Interviewer: A phenylalanine sits on a helix in the middle of this site on the Hpt protein from Desulfovibrionaceae.

The target's sequence is: MDSELIKIVEKHLLDKVGLPSEKLVDFLKETSIHLKGLMDALDEGIDEGQFEVVVSSAHTLKGSLVNLGLDELSKIAGNIETAAFSTSPLYLSCYFMRLRKMLISLLDYADKK

The starting nanobody is: EVQLVESGGGLVQPGGSLRLSCAASGFTSSEFYIIGWVRRAPGKGEELVARLIPVLGKTSYADSVKGRFTISADISKNTAYLQMNSLRVEDTAVYYCARVHLLLGDSIDYFDYWGQGTLVTVSS

Backbone model:
């Protein structure tokens, strides 16, 4: 498990959101499920050329990452959102795969806990 | 399937009280959802009258209803409530309950799931 990303998110949830510490694991499990769904929709939207799905999924992902305290990753999602109609599916897929790699420990959280 | 069903609306005189209920089904965990009550008066726009985040114990209210309305939830029954006291004619509206997951709720005006609404009429 990548403890660096999870530590950043846990600290944000405790300090900025005010989440009770005993709710962290349950909340992160639900977060993992929600983010997987968004990443799957984004992946499929890029692969199928469904630009409105790409925009909506990337927009929601951007907001979710801000709410987790992951501002740099949120910017990558924002780039996908703004470029959805103006860049090729191959370039969008490259941004997506980079984002997925950076988020892997959070995406896999529910499977490991 | 996710569903929200409101009940408790009806006709009441000014100064009266009503309690609205919103039963939820299909949610995996209701404590991590932001719960809202939104009203729409005939010919008018939507107004978020009350908001609750159960896991944080946080509430907020529109100025038009502060001190008169109270939002609450019973997590074990997966049900939210709006207690409406000291009702006024201007409170006449269709009241909708709504929910969005805390992860997704960065705007107090945005909700993913909506009920069908329950009519409240305040008239002498």
């Amino acid at each position: 498990m990548d403890s660096e990303l999870i530590k950043i998110v846990e600290k944000h949830l405790l300090d900025k959101v005010g989440l009770p510490s005993e709710k962290l694991v349950d909340f992160l499990k639900e977060t993992s499920i929600h983010l997987k769904g968004l990443m799957d929709a984004l992946d499929e939207g890029i692969d199928e050329g469904q630009f409105e799905v790409v925009v909506s999924s990337a927009h929601t992902l951007k907001g979710s990452l801000v709410n987790l305290g992951l501002d740099e990753l949120s910017k990558i999602a924002g780039n996908i959102e703004t470029a959805a109609f103006s860049t090729s599916p191959l370039y969008l897929s490259c941004y997506f795969m980079r984002l997925r790699k950076m988020l892997i420990s959070l995406l896999d959280y529910a499977d490991k806990k | 399937e996710v569903q929200l069903v409101e009940s408790g609306g009806g006709l009441v005189q000014p100064g009266g009280s009503l309690r609205l209920s919103c039963a939820a089904s299909g949610f995996t965990s209701s404590e991590f959802y932001i719960i809202g009550w939104v009203r729409r008066a005939p010919g008018k726009g939507e107004e978020l009258v009350a908001r609750l985040i159960p896991v944080l114990g946080k509430t907020s209210y529109a100025d038009s209803v502060k001190g008169r309305f109270t939002i609450s939830a019973d997590i074990s029954k997966n049900t939210a409530y709006l207690q409406m006291n000291s009702l006024r004619v201007e409170d006449t509206a269709v009241y909708y309950c709504a929910r969005v997951h805390l992860l997704l709720g960065d705007s107090i005006d945005y909700f993913d799931y909506w009920g069908q609404g329950t009519l409240v009429t305040v008239s002498s």

How do they meet?

Designer: That residue, target F27, lies against binder F32 from CDR1 and H101 and L102 from CDR3, numbering each chain sequentially. All structures and binding effects here are computed by a model, not measured. Each candidate is compared with the template, the best design so far.

Interviewer: Were the binder to carry E31→Q and L104→Y, how would it fare? E31 forms a salt bridge with target K23 but sits near the like-charged D26. L104, in CDR3, grazes target T60, S64 and N67.

Designer: Likely better than the start, so both substitutions enter the template. Q31 hydrogen-bonds to target K23, while Y104 hydrogen-bonds to target H34 and rests against H34, L38 and T60. Less charge repulsion, fuller packing or both could explain the gain.

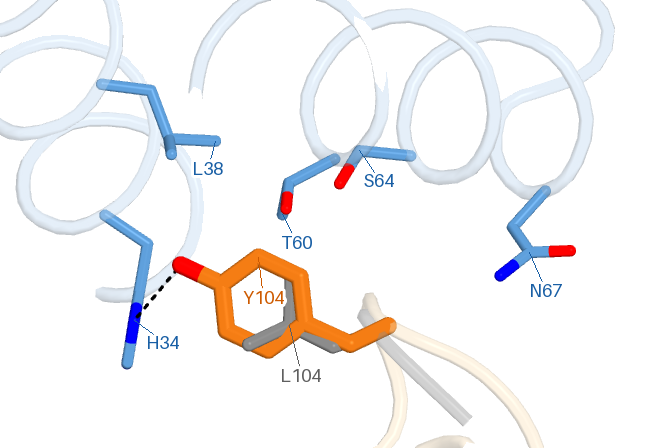
Binder L104→Y, with the old side chain gray, the new one orange, and target H34, L38, T60, S64 and N67 blue. Throughout, dashed lines are the polar contacts of just the one model drawn; the text counts only contacts that most of the models share.

Interviewer: Binder F32 lies against target K23, D26, F27 and E30. Does F32→I disrupt the association?

Designer: Yes, severely, in the prediction. No reliable pose emerges. A branched aliphatic side chain probably cannot cover the helix as a flat ring does.

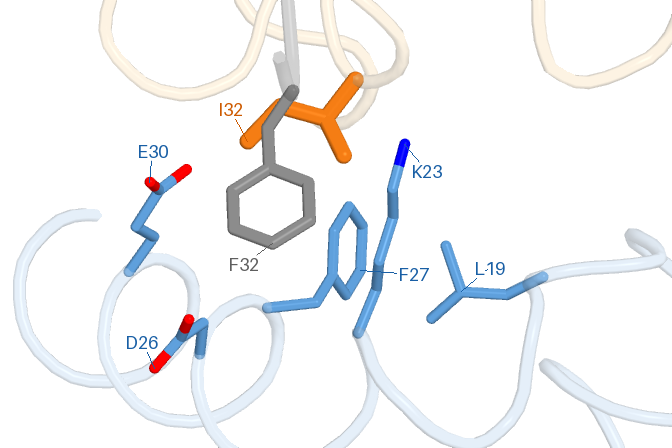
Binder F32→I with target L19, K23, D26, F27 and E30.

Interviewer: Would S29→I with F32→D be a step backward? Besides that ring, it replaces a CDR1 serine that hydrogen-bonds to target E30.

Designer: Yes, predicted binding worsens greatly, and the binder's placement is uncertain. Aspartate near target D26 and E30 may be repelled, though either substitution could contribute.

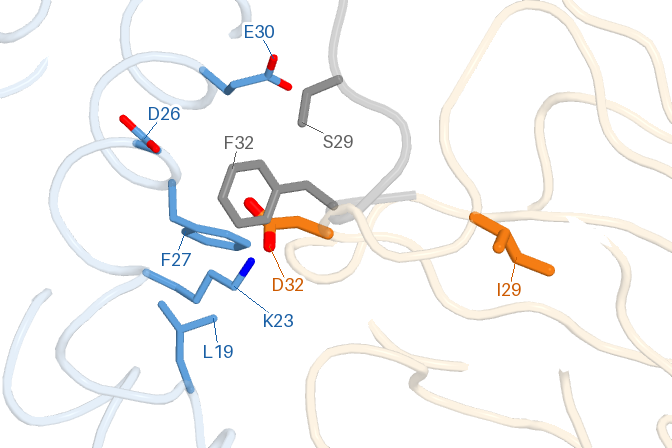
Binder F32→D and S29→I with target K23, D26, F27 and E30.

Interviewer: Binder L103, in CDR3, contacts target T31, H34, S64 and L68, with a backbone hydrogen bond to N67. How would L103→P fare?

Designer: Likely far worse than the template. There is no dependable pose to inspect, but proline restricts the backbone and may distort the loop.

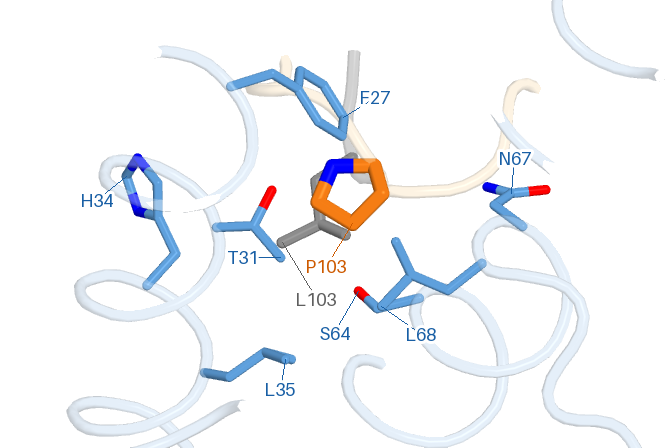
Binder L103→P with target T31, H34, S64, N67 and L68.

Interviewer: Does L103→I, at the same spot, disrupt association when paired with Y33→P? Binder Y33, in CDR1, only brushes target H34.

Designer: Yes, modelled association suffers badly, with no trustworthy pose. Proline might shift the neighboring binder F32, or isoleucine's branching might fit poorly. The pair leaves that open.

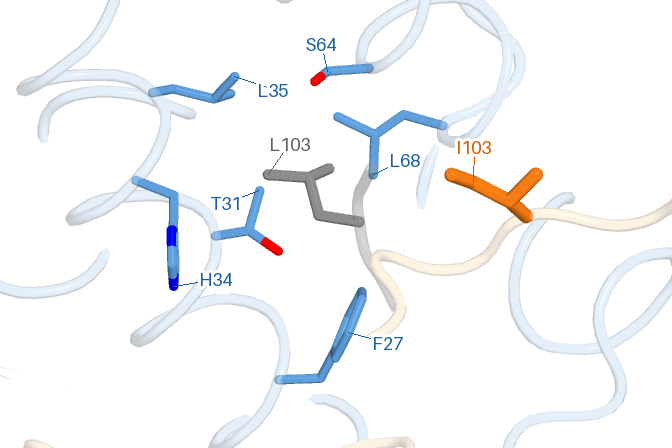
Binder L103→I, laid onto the earlier design's pose, with target T31, H34, S64 and L68.

Interviewer: Would S29→Y with Q31→P set the binder back? The old residues hydrogen-bond to target E30 and K23, respectively.

Designer: Yes, binding is expected to worsen. Y29 finds no lasting contact, and P31 only skims target K23. Losing those hydrogen bonds is a plausible cause.

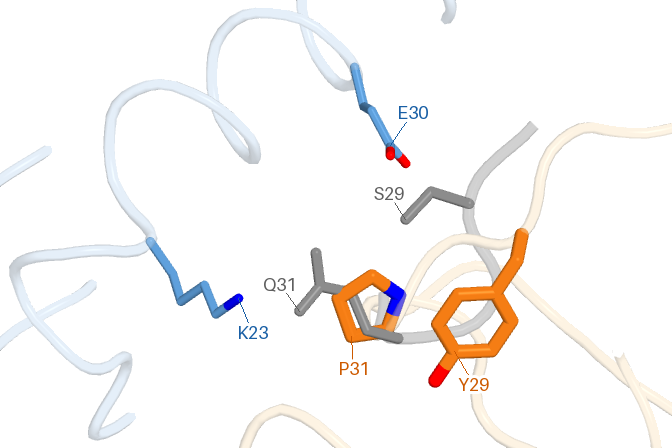
Binder Q31→P and S29→Y with target K23 and E30.

Interviewer: Suppose F32→M replaces the ring lying against target F27 and its neighbors. How would that compare?

Designer: Likely far worse than the template, and no convincing pose appears. Methionine is hydrophobic but flexible, which suggests that this patch needs shape as well as greasiness.

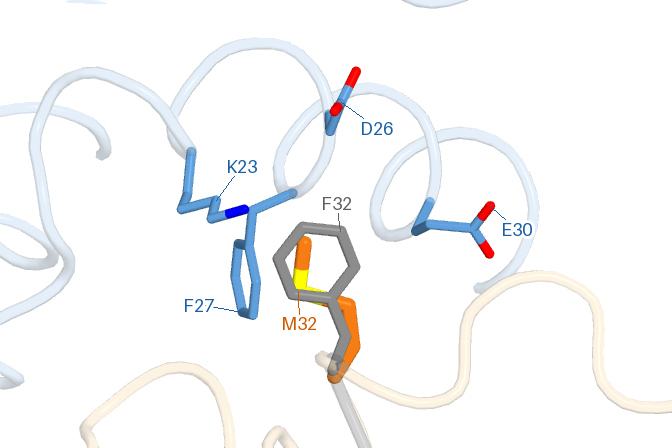
Binder F32→M with target K23, D26, F27 and E30.

Interviewer: Does F32→G, at that same patch, disrupt association?

Designer: Yes, the predicted loss is large, and the pose is unresolved. Glycine presumably leaves the patch uncovered and may loosen CDR1.

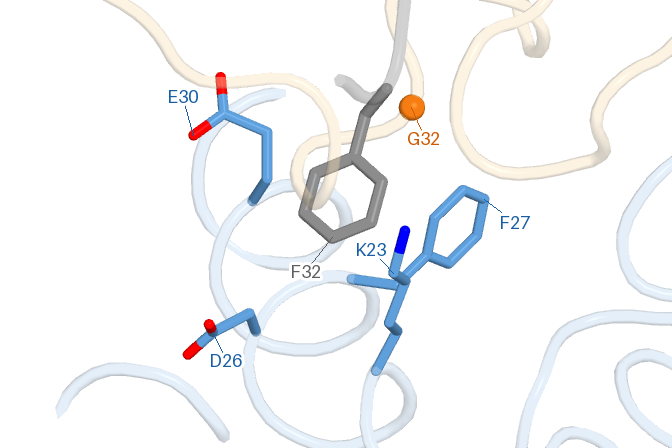
Binder F32→G with target K23, D26, F27 and E30.

Interviewer: Would L103→D be a step backward, where the leucine sits among target T31, H34, S64 and L68?

Designer: Yes, computed binding falls sharply. D103 touches target F27 and T31, hydrogen-bonds to T31 and H34, and makes a backbone hydrogen bond to S64. Elsewhere, binder S29 loses its bond to target E30, and binder Q31 and L56 stop packing against target K23 and L19. The new bonds probably cannot repay the cost of burying a charge.

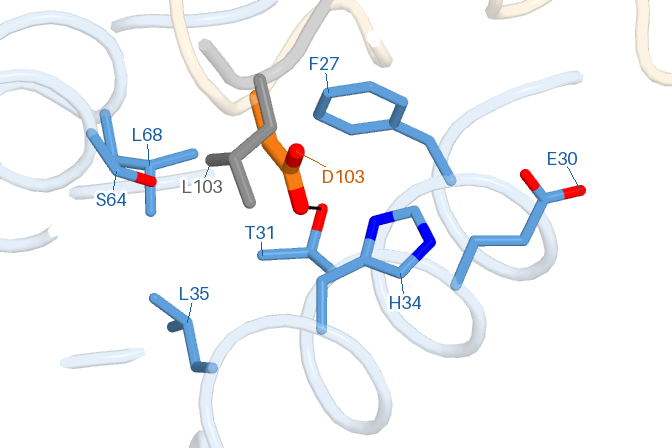
Binder L103→D with target F27, T31, H34, S64 and L68.

Interviewer: Were that same leucine changed by L103→Y, how would the binder fare?

Designer: Likely better, and this candidate becomes the template. Y103 keeps the leucine's packing partners, reaches target L35 and L38, and hydrogen-bonds to S64, although the backbone bond to N67 goes. The ring seems to fill the space between the helices more completely while its hydroxyl finds a partner.

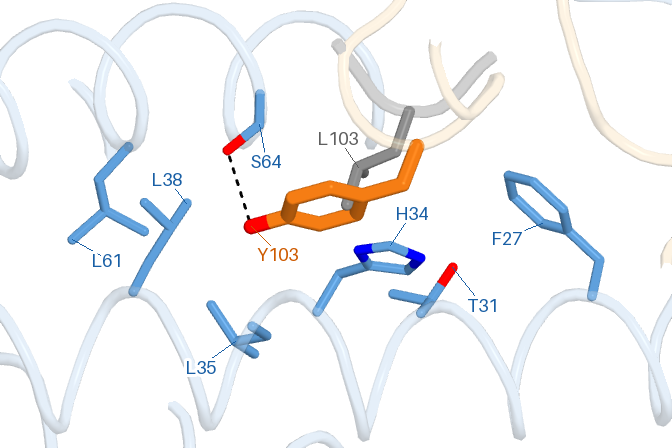
Binder L103→Y with target T31, H34, L35, L38 and S64.

Interviewer: Does K58→D with Y104→I disrupt association? K58, in CDR2, hydrogen-bonds to the backbone of target V17. Y104 now lies against target H34 and T60, hydrogen-bonds to H34 and has a backbone bond to N67.

Designer: Yes, heavily, according to the model. D58 has no stable partner, and I104 retains only target T60. Binder Y103 gains target F27 but loses L38 and its bond to S64, while binder Y110 picks up target H59 and G63. The lost hydrogen bonds may outweigh the new packing, but neither substitution can be singled out.

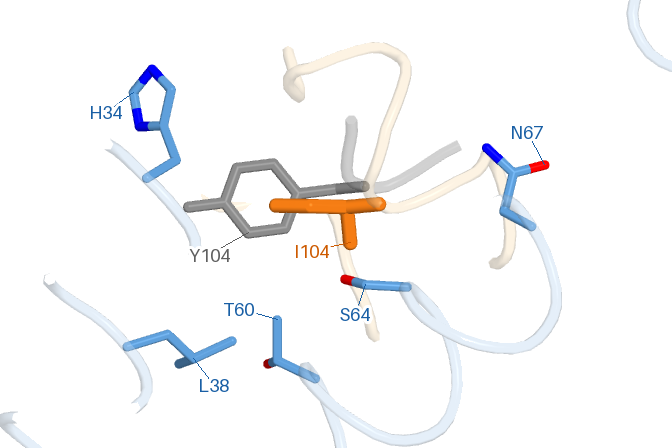
Binder Y104→I with target H34, L38, T60, S64 and N67.

Interviewer: Would Y104→E alone, replacing that tyrosine beside target H34, be a step backward?

Designer: Yes, predicted binding is much worse. E104 still touches target H34 and T60 and bonds to S64 backbone to backbone, but the bond to H34 disappears. Binder H101 loses its hold on target E30 and H34, and binder Y103 trades target L35 for F27, E30 and a backbone bond to S64. The ring at 104 may help seat the whole loop.

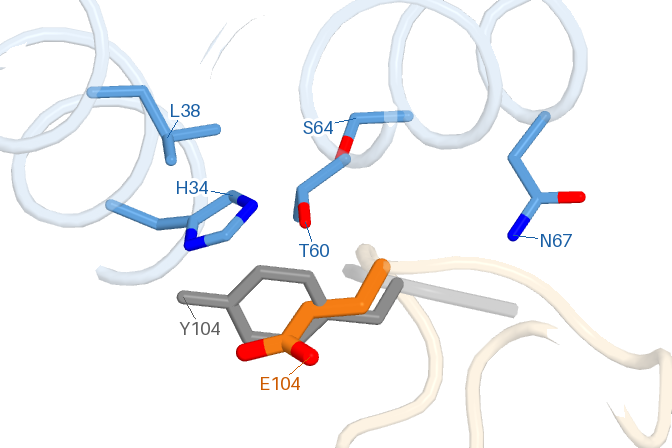
Binder Y104→E with target H34, L38, T60, S64 and N67.

Interviewer: How would S29→M with D106→H fare? In this template S29 only brushes target E30, and D106, in CDR3, grazes target N67.

Designer: Likely on par with the template, which stays. Neither new residue makes a persistent contact, and binder Q31 lets go of target K23. These positions appear peripheral.

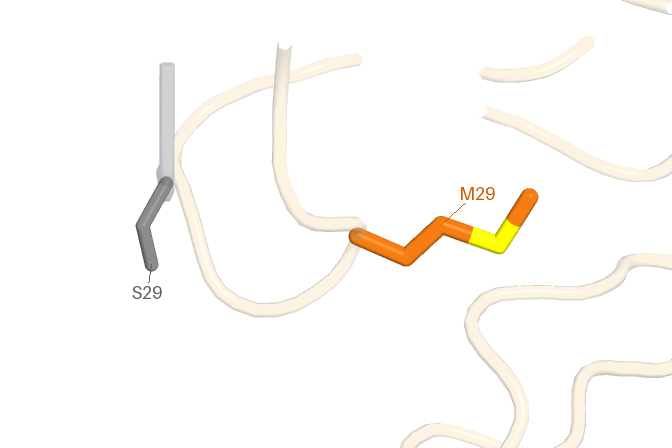
Binder S29→M, with the old binder laid onto the new pose and no target residue close enough to draw.

Interviewer: Does Y103→H with D106→R disrupt association? Y103 reaches target L35, L38 and L68, while D106 has just that glancing contact.

Designer: Yes, association is predicted to be far weaker. H103 contacts target F27, T31, H34 and S64, with a hydrogen bond to S64 and a backbone bond to N67, but misses the leucines. R106 merely skims target V17 and N67. Lost hydrophobic packing is a likely cause, though arginine may contribute.

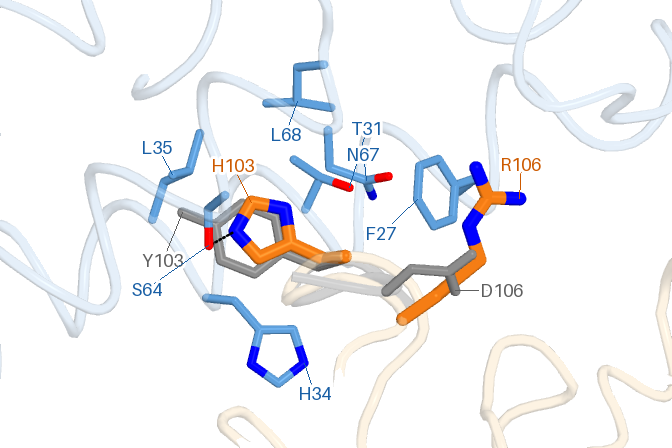
Binder Y103→H and D106→R with target F27, T31, H34, S64 and N67.

Interviewer: Binder G105, in CDR3, hardly meets target N67. Would G105→A be a setback?

Designer: Yes, a large one in the prediction, with no settled pose. The contacts don't explain it. Perhaps the loop needs a turn that glycine makes easily.

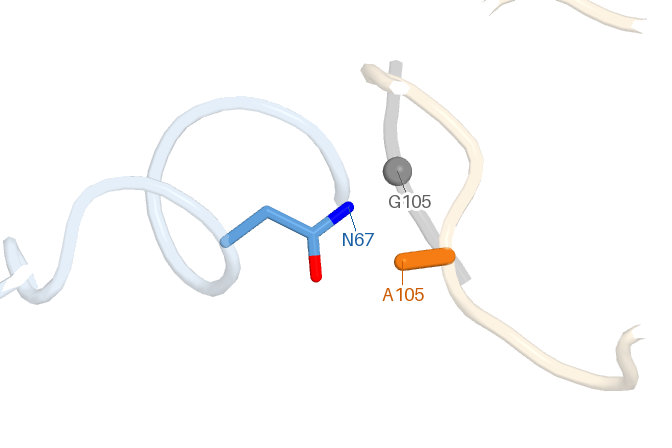
Binder G105→A with target N67.

Interviewer: Binder V55, in CDR2, rests on target L19 and K23. How would V55→D fare?

Designer: Likely far worse than the template. D55 forms a salt bridge with target K23, but the valine's packing is gone, as is that of binder Q31 against K23. A charge pair seems a poor exchange for covering target L19.

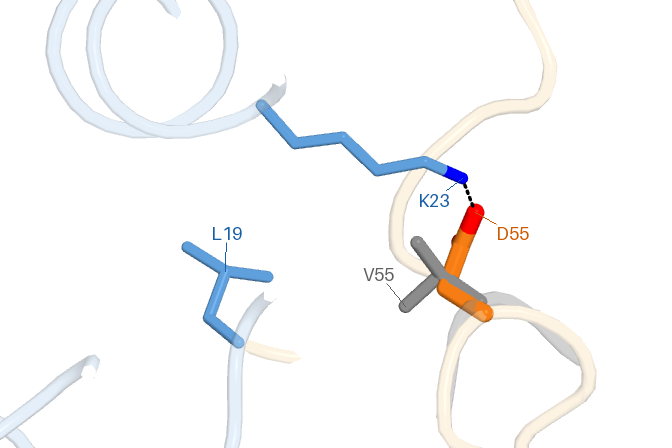
Binder V55→D with target L19 and K23.

Interviewer: Which design comes out best overall?

Designer: The one carrying E31→Q, L103→Y and L104→Y. It is predicted to bind better than the start, with moderate confidence in its interface.

Its sequence is: EVQLVESGGGLVQPGGSLRLSCAASGFTSSQFYIIGWVRRAPGKGEELVARLIPVLGKTSYADSVKGRFTISADISKNTAYLQMNSLRVEDTAVYYCARVHLYYGDSIDYFDYWGQGTLVTVSS

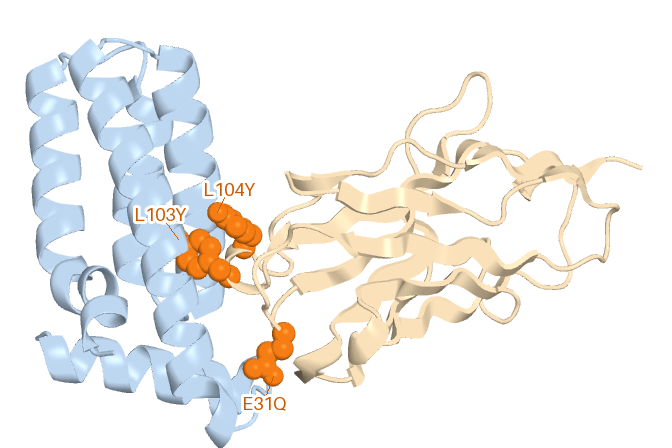
The whole final complex, with the target pale blue, the binder pale orange and the side chains that differ from the start as orange spheres.

Interviewer: What does this target want from a binder?

Designer: The predictions favor aromatic rings against its helices: binder F32 over target F27, Y103 reaching target L35, L38 and L68 while bonding to S64, and Y104 bonding to target H34. They also favor hydrophobic valine at binder position 55, beside target L19, and glycine at 105.

In the model, binder H101 and L102 add packing against target F27, binder L56 and K58 engage the target around V17, and binder S30 and Q31 hydrogen-bond to target E30 and K23, though none of these is tested alone.

The predictions argue against giving up those rings, introducing proline into the contact loops, or placing acidic side chains at the packing positions, even where they offer a new hydrogen bond or salt bridge.